# Nanobody substitutions against Mucilaginibacter TonB

The target is the energy transducer TonB from Mucilaginibacter.

Target sequence: MKYLLIIICAFTYTSAKAQTDTLTAADTAVYIAVQQPVEFPGGPEKLKTTVAKMVRYPADAREKRIQGKVIVSFIVEKDGKLTHLKILQHLSDDTDAEALRVVGNLPKWKPGVQSGKVIRQEWTVAVPFYLGEFKMF

Starting nanobody sequence: EVQLVESGGGLVQPGGSLRLSCAASGGDADLLVVGWFRQAPGKEREFVAAIRTLLGSTAYADSVKGRFTISADNSKNTAYLQMNSLKPEDTAVYYCAKQRFGGGLDWGQGTLVTVSS

A model of the two together, with the target as the first chain:
């Protein structure tokens, strides 16, 4: 009886790890095929304004006039939480850290749905860092 | 607003090849995650292929593995679908789609591929 419980626990642990790795690593492109892809609350324009309000341009990056986009990928979990944040395109150490902070503090997303089931879906956003010409020096 | 324009469809004999293109322009035209879908008459739209352009990783439907190749050129905001060894069951309207920031997909208007003797 004790050995049977140990076997079941080991079997369960192995299955859970393999399932998690498969869902996170194996098939990001399958997430494009879903009937309802993920959605930020309020849609794409609300995401843009939310990100713009949250971004704090790092002082060193501003002084060095570093401009561009930081590309962040993440998984939208079945409960809408964002996990596995990863930078796919770097800009600078300070802007990269700020982009991770911004994305990490976004509210929950509406998760993707495939065949009536809520799924985990990988998604990607850009966090922009651009200096305006409105400030004349 | 993003605009996706597919091209390269046409009539081809079984065993032939076609190359589809999907060019993004306007608003947020970056092709970070982009794919191809197809819809045959009277059937549901189905996944064909996708690419994560920064990583280069790809995925394919089982029905096209080994025959179709997706690629992208980030400098041109363009994705490609090379279709080889075409079969009559590949006949469909092919659509390009890209992920939006904020969720959802942007779709092209489609390009017709007909595989017939």
């Amino acid at each position: 009886m004790k050995y049977l419980l140990i076997i079941i626990c080991a079997f369960t642990y192995t299955s859970a790890k393999a399932q998690t790795d498969t869902l996170t690593a194996a098939d990001t492109a399958v997430y494009i095929a879903v009937q309802q892809p993920v959605e930020f609350p309020g849609g794409p324009e609300k995401l843009k304004t939310t990100v713009a309000k949250m971004v704090r341009y790092p002082a060193d990056a501003r002084e060095k006039r570093i401009q561009g986009k930081v590309i962040v990928s993440f998984i939208v979990e079945k409960d809408g939480k964002l996990t596995h944040l990863k930078i796919l395109q770097h800009l600078s150490d300070d802007t990269d850290a700020e982009a991770l902070r911004v994305v990490g503090n976004l509210p929950k997303w509406k998760p993707g749905v495939q065949s009536g089931k809520v799924i985990r879906q990988e998604w990607t956003v850009a966090v922009p860092f651009y200096l305006g010409e409105f400030k004349m020096f | 607003e993003v605009q996706l324009v597919e091209s390269g469809g046409g009539l081809v004999q079984p065993g032939g090849s076609l190359r589809l293109s999907c060019a993004a322009s306007g608003g947020d035209a970056d092709l970070l995650v982009v794919g191809w879908f197809r819809q045959a008459p009277g059937k549901e739209r189905e996944f064909v292929a996708a690419i994560r352009t920064l990583l280069g990783s790809t995925a394919y439907a089982d029905s096209v593995k080994g025959r179709f190749t997706i690629s992208a050129d980030n400098s041109k905001n363009t994705a490609y679908l090379q279709m080889n060894s075409l079969k009559p069951e590949d006949t469909a309207v092919y659509y390009c789609a890209k992920q939006r920031f904020g969720g959802g997909l942007d779709w092209g208007q489609g390009t017709l591929v007909t595989v017939s003797s």

All structures and outcomes here are computed predictions, plausible but untested by experiment.

## Round 1: V33I/G104T

Q: Binder V33, in CDR1, rests against target I32, while G104, in CDR3, shares a backbone hydrogen bond with target V38. What does V33I/G104T do?

A: It brings a large predicted loss, so the starting design remains the parent sequence, the one on which further substitutions are made. The variant cannot be placed reliably on TonB, and neither substitution can be blamed individually.

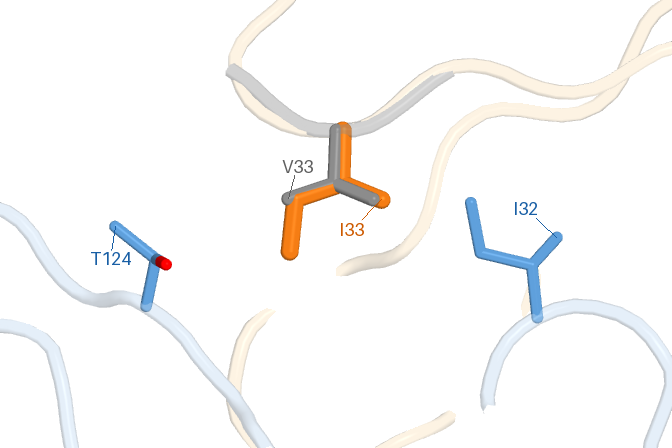
V33I overlaid on the parent pose, with the old side chain in gray, the new one in orange and target I32 and T124 in blue. The close-ups each come from a single predicted structure, whose polar contacts are dashed; only those that persist from model to model count as bonds in the text.

## Round 2: R52N/A59R

Q: In CDR2, R52 lies against target E122 and forms a salt bridge with it, and A59 contacts target A29. How does R52N/A59R fare?

A: Computed binding goes down sharply, and the parent sequence stays. The new contacts are uncertain. Neutral asparagine cannot keep the salt bridge and arginine needs much more room than alanine, so either could contribute.

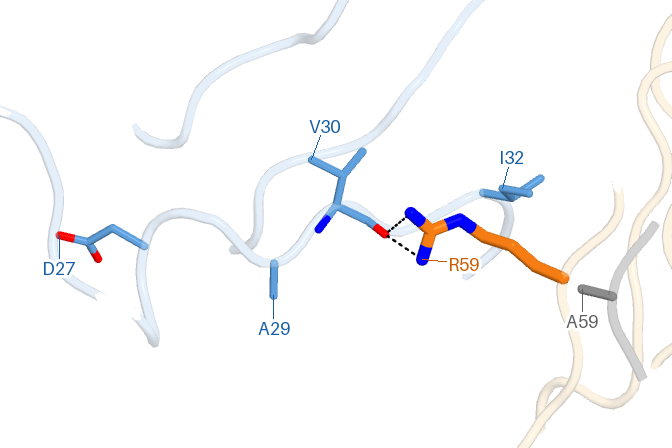
A59R beside target D27, A29, V30 and I32.

## Round 3: G103L/G104I

Q: In CDR3, G103 only grazes target V38, E39, F40, P44, W109 and W123, while G104 bonds to the backbone of target V38. What follows from G103L/G104I?

A: Predicted binding is greatly reduced, and the pair is dropped. No dependable complex emerges. With so many target residues nearby, position 103 may lack space for leucine, though this round does not isolate it.

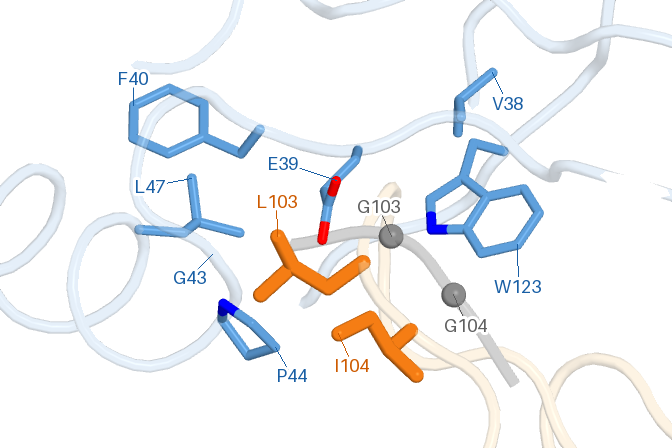
G103L/G104I overlaid on the parent pose, near target V38, E39, F40, P44 and W123.

## Round 4: V34F

Q: Binder V34, in CDR1, has no consistent contact with TonB. What is the effect of V34F?

A: The variant is predicted to bind worse and is set aside. Its placement is uncertain, and contacts do not explain the loss. This position usually faces a nanobody's core, where a bulky ring might disturb the support for the loops.

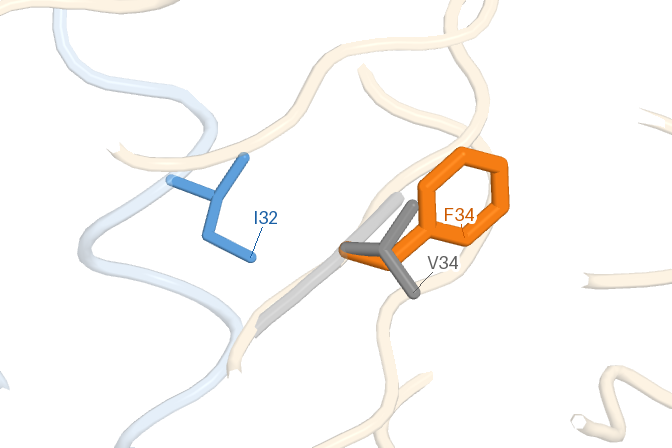
V34F overlaid on the parent pose, with target I32.

## Round 5: L105F

Q: Binder L105, in CDR3, makes only glancing contact with target P37 and W123. What happens with L105F?

A: Predicted binding is essentially unchanged, so the parent sequence keeps leucine. The phenylalanine ring settles against target A33, P37 and W123. There appears to be room for an aromatic group here, but the extra nonpolar contact alone brings no clear benefit.

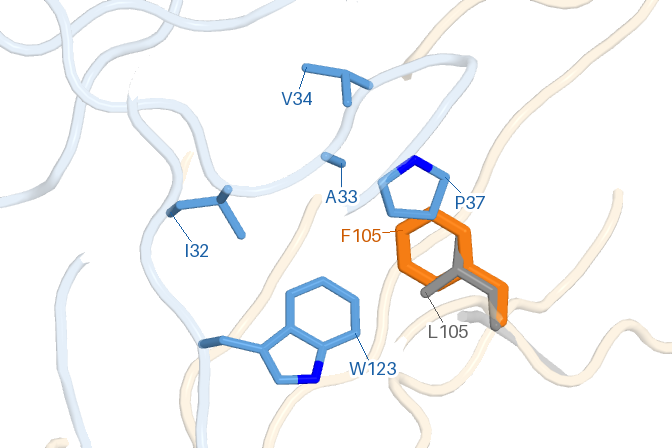
L105F with the parent overlaid on the new pose, near target A33, P37 and W123.

## Round 6: V33Q/G102V

Q: Binder V33 touches target I32, and G102, in CDR3, forms a backbone hydrogen bond with target F40. How does the interface respond to V33Q/G102V?

A: The modelled interface deteriorates severely, leaving no trustworthy pose, and neither substitution is kept. Polar glutamine may be a poor partner for isoleucine, and branched valine may resist a backbone shape that glycine adopts easily.

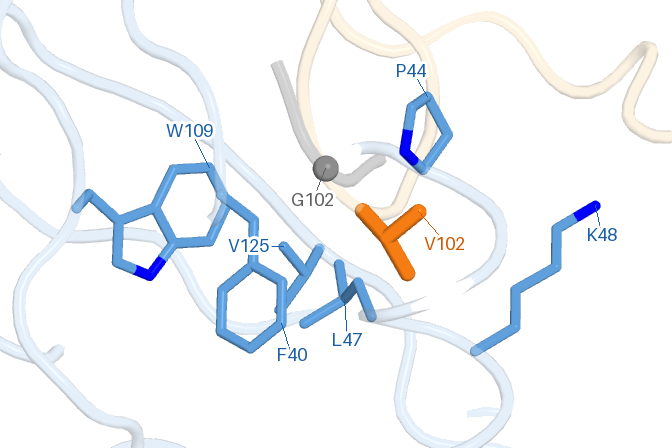
G102V overlaid on the parent pose, among target F40, P44, L47 and W109.

## Round 7: F101W/L105R

Q: In CDR3, F101 lies on the target strand at V125 and A126, while L105 brushes target P37 and W123. What does F101W/L105R do?

A: Computed binding goes down, and the parent sequence stands. Tryptophan keeps the strand contacts and reaches target L47, K48 and V51. Arginine touches target I32 and P37 and hydrogen-bonds to the target backbone at I32, V34 and Q35. However, the binder moves, and its framework residue F47 leaves target A33. That loss, or the cost of partly burying a charge, may outweigh the added contacts.

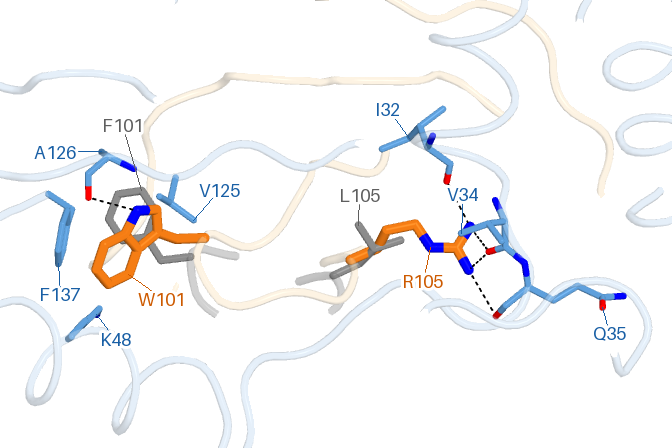
F101W/L105R with target I32, V34, Q35, K48, V125 and A126.

## Round 8: Q99L/R100I

Q: In CDR3, Q99 leans on target W123, while R100 touches target P44 and makes a backbone hydrogen bond to W123. What comes of Q99L/R100I?

A: A large predicted loss rules the pair out. The bound arrangement is unresolved, but two branched, nonpolar side chains might change how the loop meets the target strand.

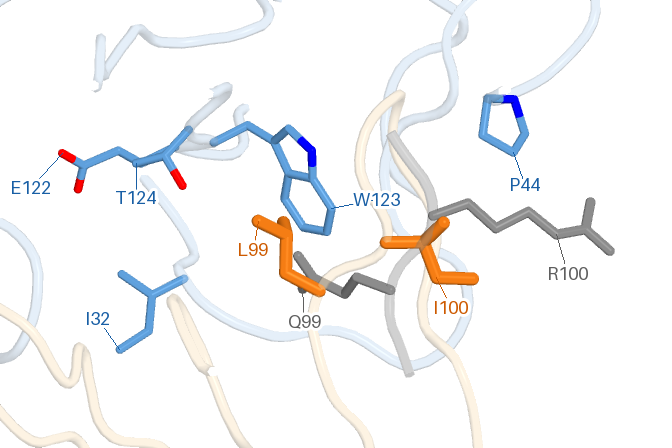
Q99L/R100I near target P44, E122, W123 and T124.

## Round 9: G102K/G103E

Q: Binder G102 bonds to the backbone of target F40, and G103 lightly touches the target's V38 to F40 loop, P44, W109 and W123. How does G102K/G103E compare?

A: It is predicted to bind far worse and is discarded. No convincing pose is found. Long, charged side chains would probably be hard to fit and to keep hydrated in these largely nonpolar surroundings.

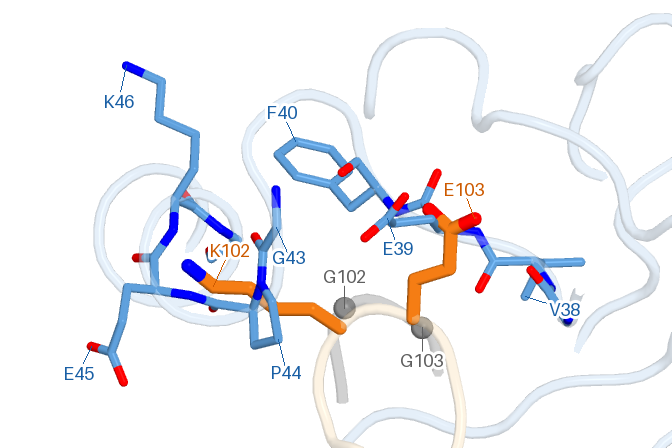
G102K/G103E overlaid on the parent pose, near target V38, E39, F40, P44 and L47.

## Round 10: G103P

Q: Binder G103, in faint contact with target residues including F40 and W109, sits between two glycines that bond to the target backbone. What does G103P do by itself?

A: Predicted binding is strongly reduced, so glycine stays. The variant has no reliable position on the target. Proline adds bulk, restricts backbone angles and removes an amide hydrogen, any of which could upset the bonds on either side.

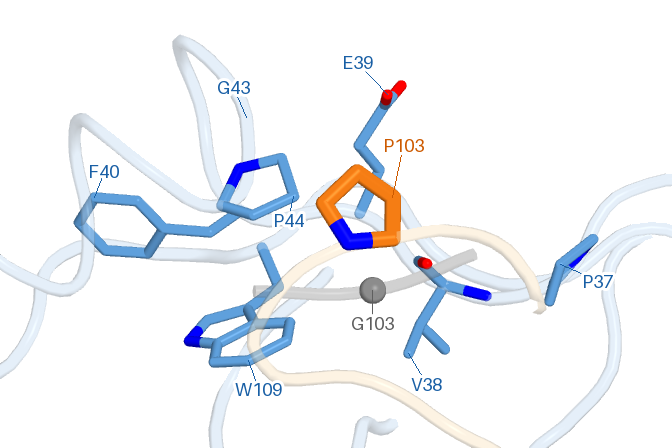
G103P overlaid on the parent pose, beside target V38, E39, F40 and W109.

## Round 11: A59V/G103V

Q: Binder A59 meets target A29, and binder G103 skims target V38, F40 and their neighbours. What is the result of A59V/G103V?

A: Computed binding drops steeply, and the parent sequence is retained. The contacts cannot be read with confidence. The result fits a need for glycine's size or flexibility at 103, although A59V may also matter.

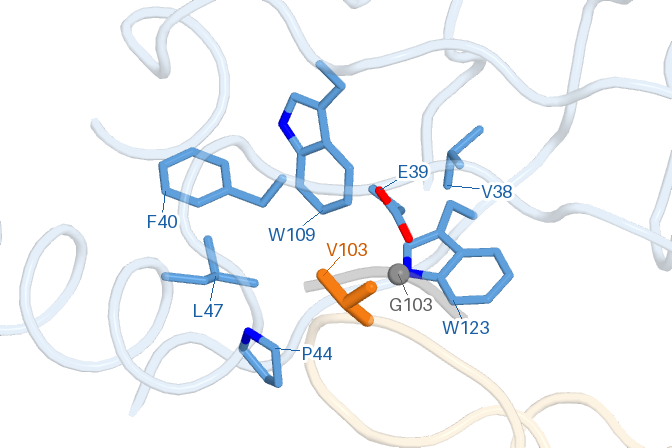
G103V among target V38, F40, P44, W109 and W123.

## Round 12: F101L/G102R

Q: Binder F101 covers target V125 and A126, and G102 pairs with the backbone of target F40. Where does F101L/G102R lead?

A: It leads to a large predicted loss and is not carried forward. Without a dependable pose, the cause is conjecture: leucine offers less surface than the ring, and arginine may crowd the backbone pairing.

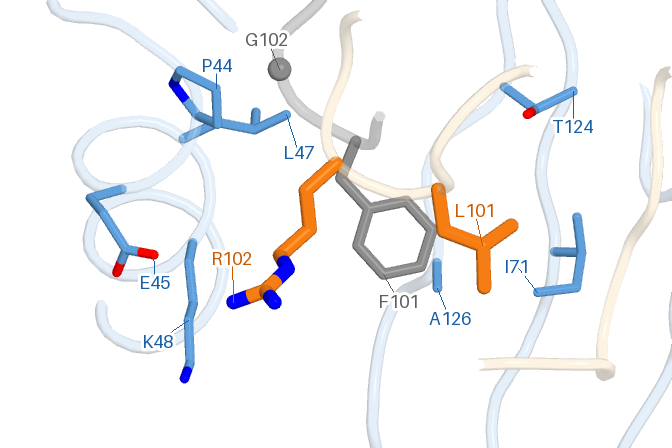
F101L/G102R near target P44, L47, K48 and A126.

## Round 13: G103A/G104S

Q: Binder G103 sits at the edge of contact with target W109, W123 and the loop containing V38, to which binder G104 bonds. What happens with G103A/G104S?

A: The modelled interface deteriorates badly, with no clear bound arrangement, and the parent sequence holds. Even a methyl group may be too much at 103, but the accompanying serine leaves that unproven.

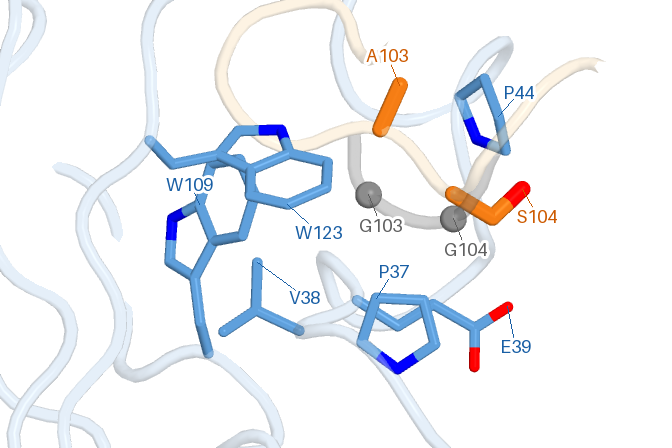
G103A/G104S overlaid on the parent pose, with target V38, E39, W109 and W123.

## Round 14: G104L

Q: Binder G104 meets target V38 through a backbone hydrogen bond. What does G104L do by itself?

A: Predicted binding is improved, and G104L enters the parent sequence. Leucine preserves the hydrogen bond and lays its side chain against target E39 and P44. The pose adjusts, and binder R100 gains a salt bridge with target E45.

The gain plausibly comes from covering more surface while keeping the backbone pairing. The earlier losses involving threonine, isoleucine and serine here may reflect their different shapes or the substitutions that accompanied them.

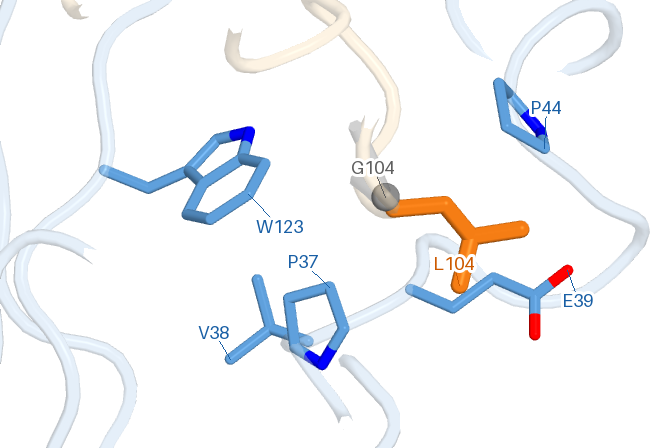
G104L beside target P37, V38, E39 and P44.

## Round 15: Q99Y/R100G

Q: Binder Q99 rests on target W123. Binder R100 touches target P44, pairs with target E45 and makes a backbone hydrogen bond to W123. How does Q99Y/R100G fare?

A: This variant is predicted to bind much worse, so the parent sequence keeps only G104L. Its contacts are uncertain. Glycine gives up the salt bridge and may loosen the loop just as it must accommodate a larger neighbour.

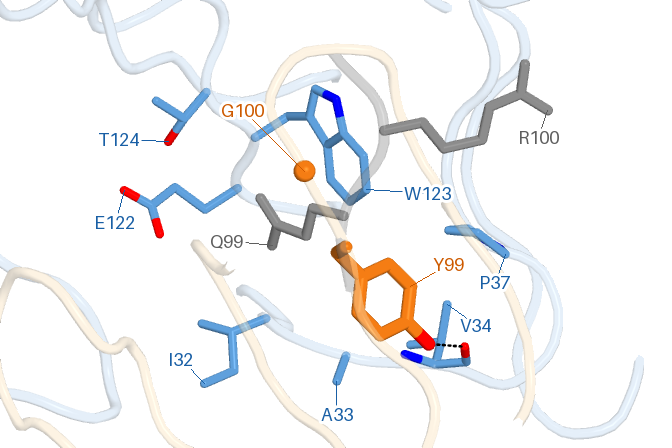
Q99Y/R100G near target I32, E122, W123 and T124.

## Round 16: R100G/L105Y

Q: Binder R100 engages target P44, E45 and W123, and binder L105 now lies against target P37. How does R100G/L105Y fare?

A: Computed binding goes up greatly, and both substitutions join the parent sequence. Tyrosine nestles against target A33, P37 and W123 and hydrogen-bonds to target Q121 and the backbone of target V34. Of arginine's contacts, G100 keeps only the backbone bond to W123.

As the binder repositions, its Q99 gains a hydrogen bond to the backbone of target T124. Its F101 trades target A126 for L47 and K48, and its L104 leaves target P44.

Phenylalanine at 105 touched the same three residues in round 5 without a predicted gain, which suggests that the tyrosine hydroxyl matters. That variant also lacked R100G and G104L, however, so tyrosine cannot take sole credit.

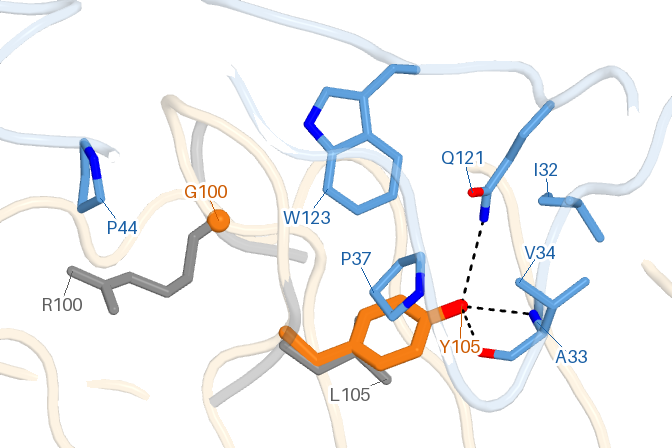
R100G/L105Y with target A33, V34, P37, P44, Q121 and W123.

## Round 17: L32I/Q99Y

Q: Binder L32, in CDR1, contacts target I71 and T124. Binder Q99 touches target W123 and hydrogen-bonds to the target backbone at E122 and T124. What does L32I/Q99Y do?

A: It yields a predicted gain, and both substitutions are kept. Binder I32 has the same partners as leucine did. Y99 lies against target E122 and W123 and hydrogen-bonds to the backbones of target I32 and E122. Elsewhere, binder F101 gains contact with target P44, L54 leaves target I71, and R52 stops packing against target E122 but keeps the salt bridge.

Tyrosine may help by linking a target loop to a target strand, though its effect is not separated from that of L32I. Q99Y and R100G, a large predicted loss together in round 15, now coexist, perhaps because Y105 holds CDR3 in a position that suits them.

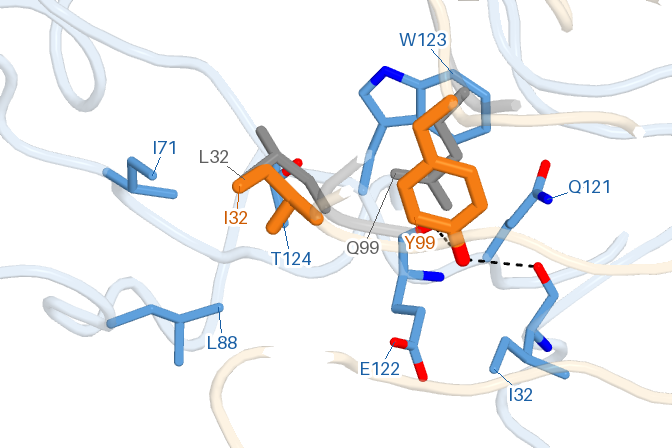
L32I/Q99Y with target I32, I71, E122, W123 and T124.

## The design with L32I/Q99Y/R100G/G104L/L105Y

The best design overall carries these five substitutions. It is predicted to bind far better than the starting nanobody, and its interface is modelled with confidence.

Final sequence: EVQLVESGGGLVQPGGSLRLSCAASGGDADLIVVGWFRQAPGKEREFVAAIRTLLGSTAYADSVKGRFTISADNSKNTAYLQMNSLKPEDTAVYYCAKYGFGGLYDWGQGTLVTVSS

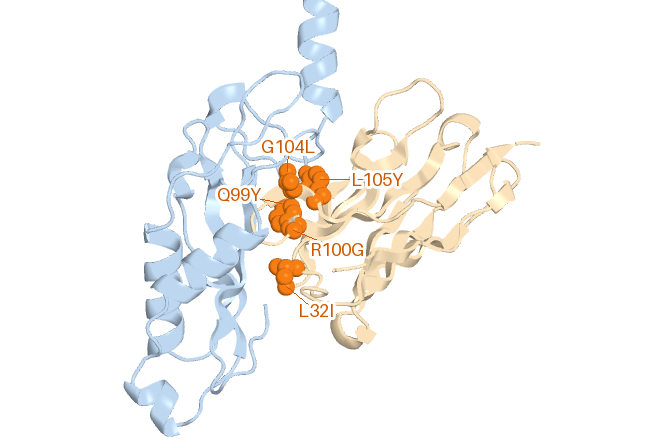
The whole final complex, with TonB in pale blue, the nanobody in pale orange and the substituted side chains as orange spheres.

## What TonB wants from a binder

The predictions favor a CDR3 whose backbone hydrogen-bonds to the target, from binder positions 100, 102 and 104 to target W123, F40 and V38 respectively. Glycine appears best at 102 and 103. Every variant replacing either shows a large predicted loss, although only G103P is tested alone.

Around these glycines, larger side chains are favored. Leucine at 104, against target P37 and E39, is the one substitution with a predicted gain of its own. Tyrosines at 99 and 105, alongside glycine at 100, combine ring contact with target W123 and hydrogen bonds to the target backbone. Phenylalanine at 101 covers target P44, L47, K48 and F137.

Outside CDR3, the favored design keeps salt bridges from binder D30 to target K69 and from binder R52 to target E122, and has a hydrogen bond from binder E44 to target Q35. Nonpolar side chains supply much of the rest: binder I32 on target I71 and T124, binder V33 and A50 on target I32, binder L54 and L55 on target L88, and binder F37 and F47 on target A33.

The predictions argue against side chains at binder positions 102 and 103 and a bulky ring at 34. Less certainly, since the evidence comes from paired substitutions, they disfavor removing the charge at 52 or adding one at 105. Extra contact appears most useful when it preserves the backbone pairing and the framework's hold on the target.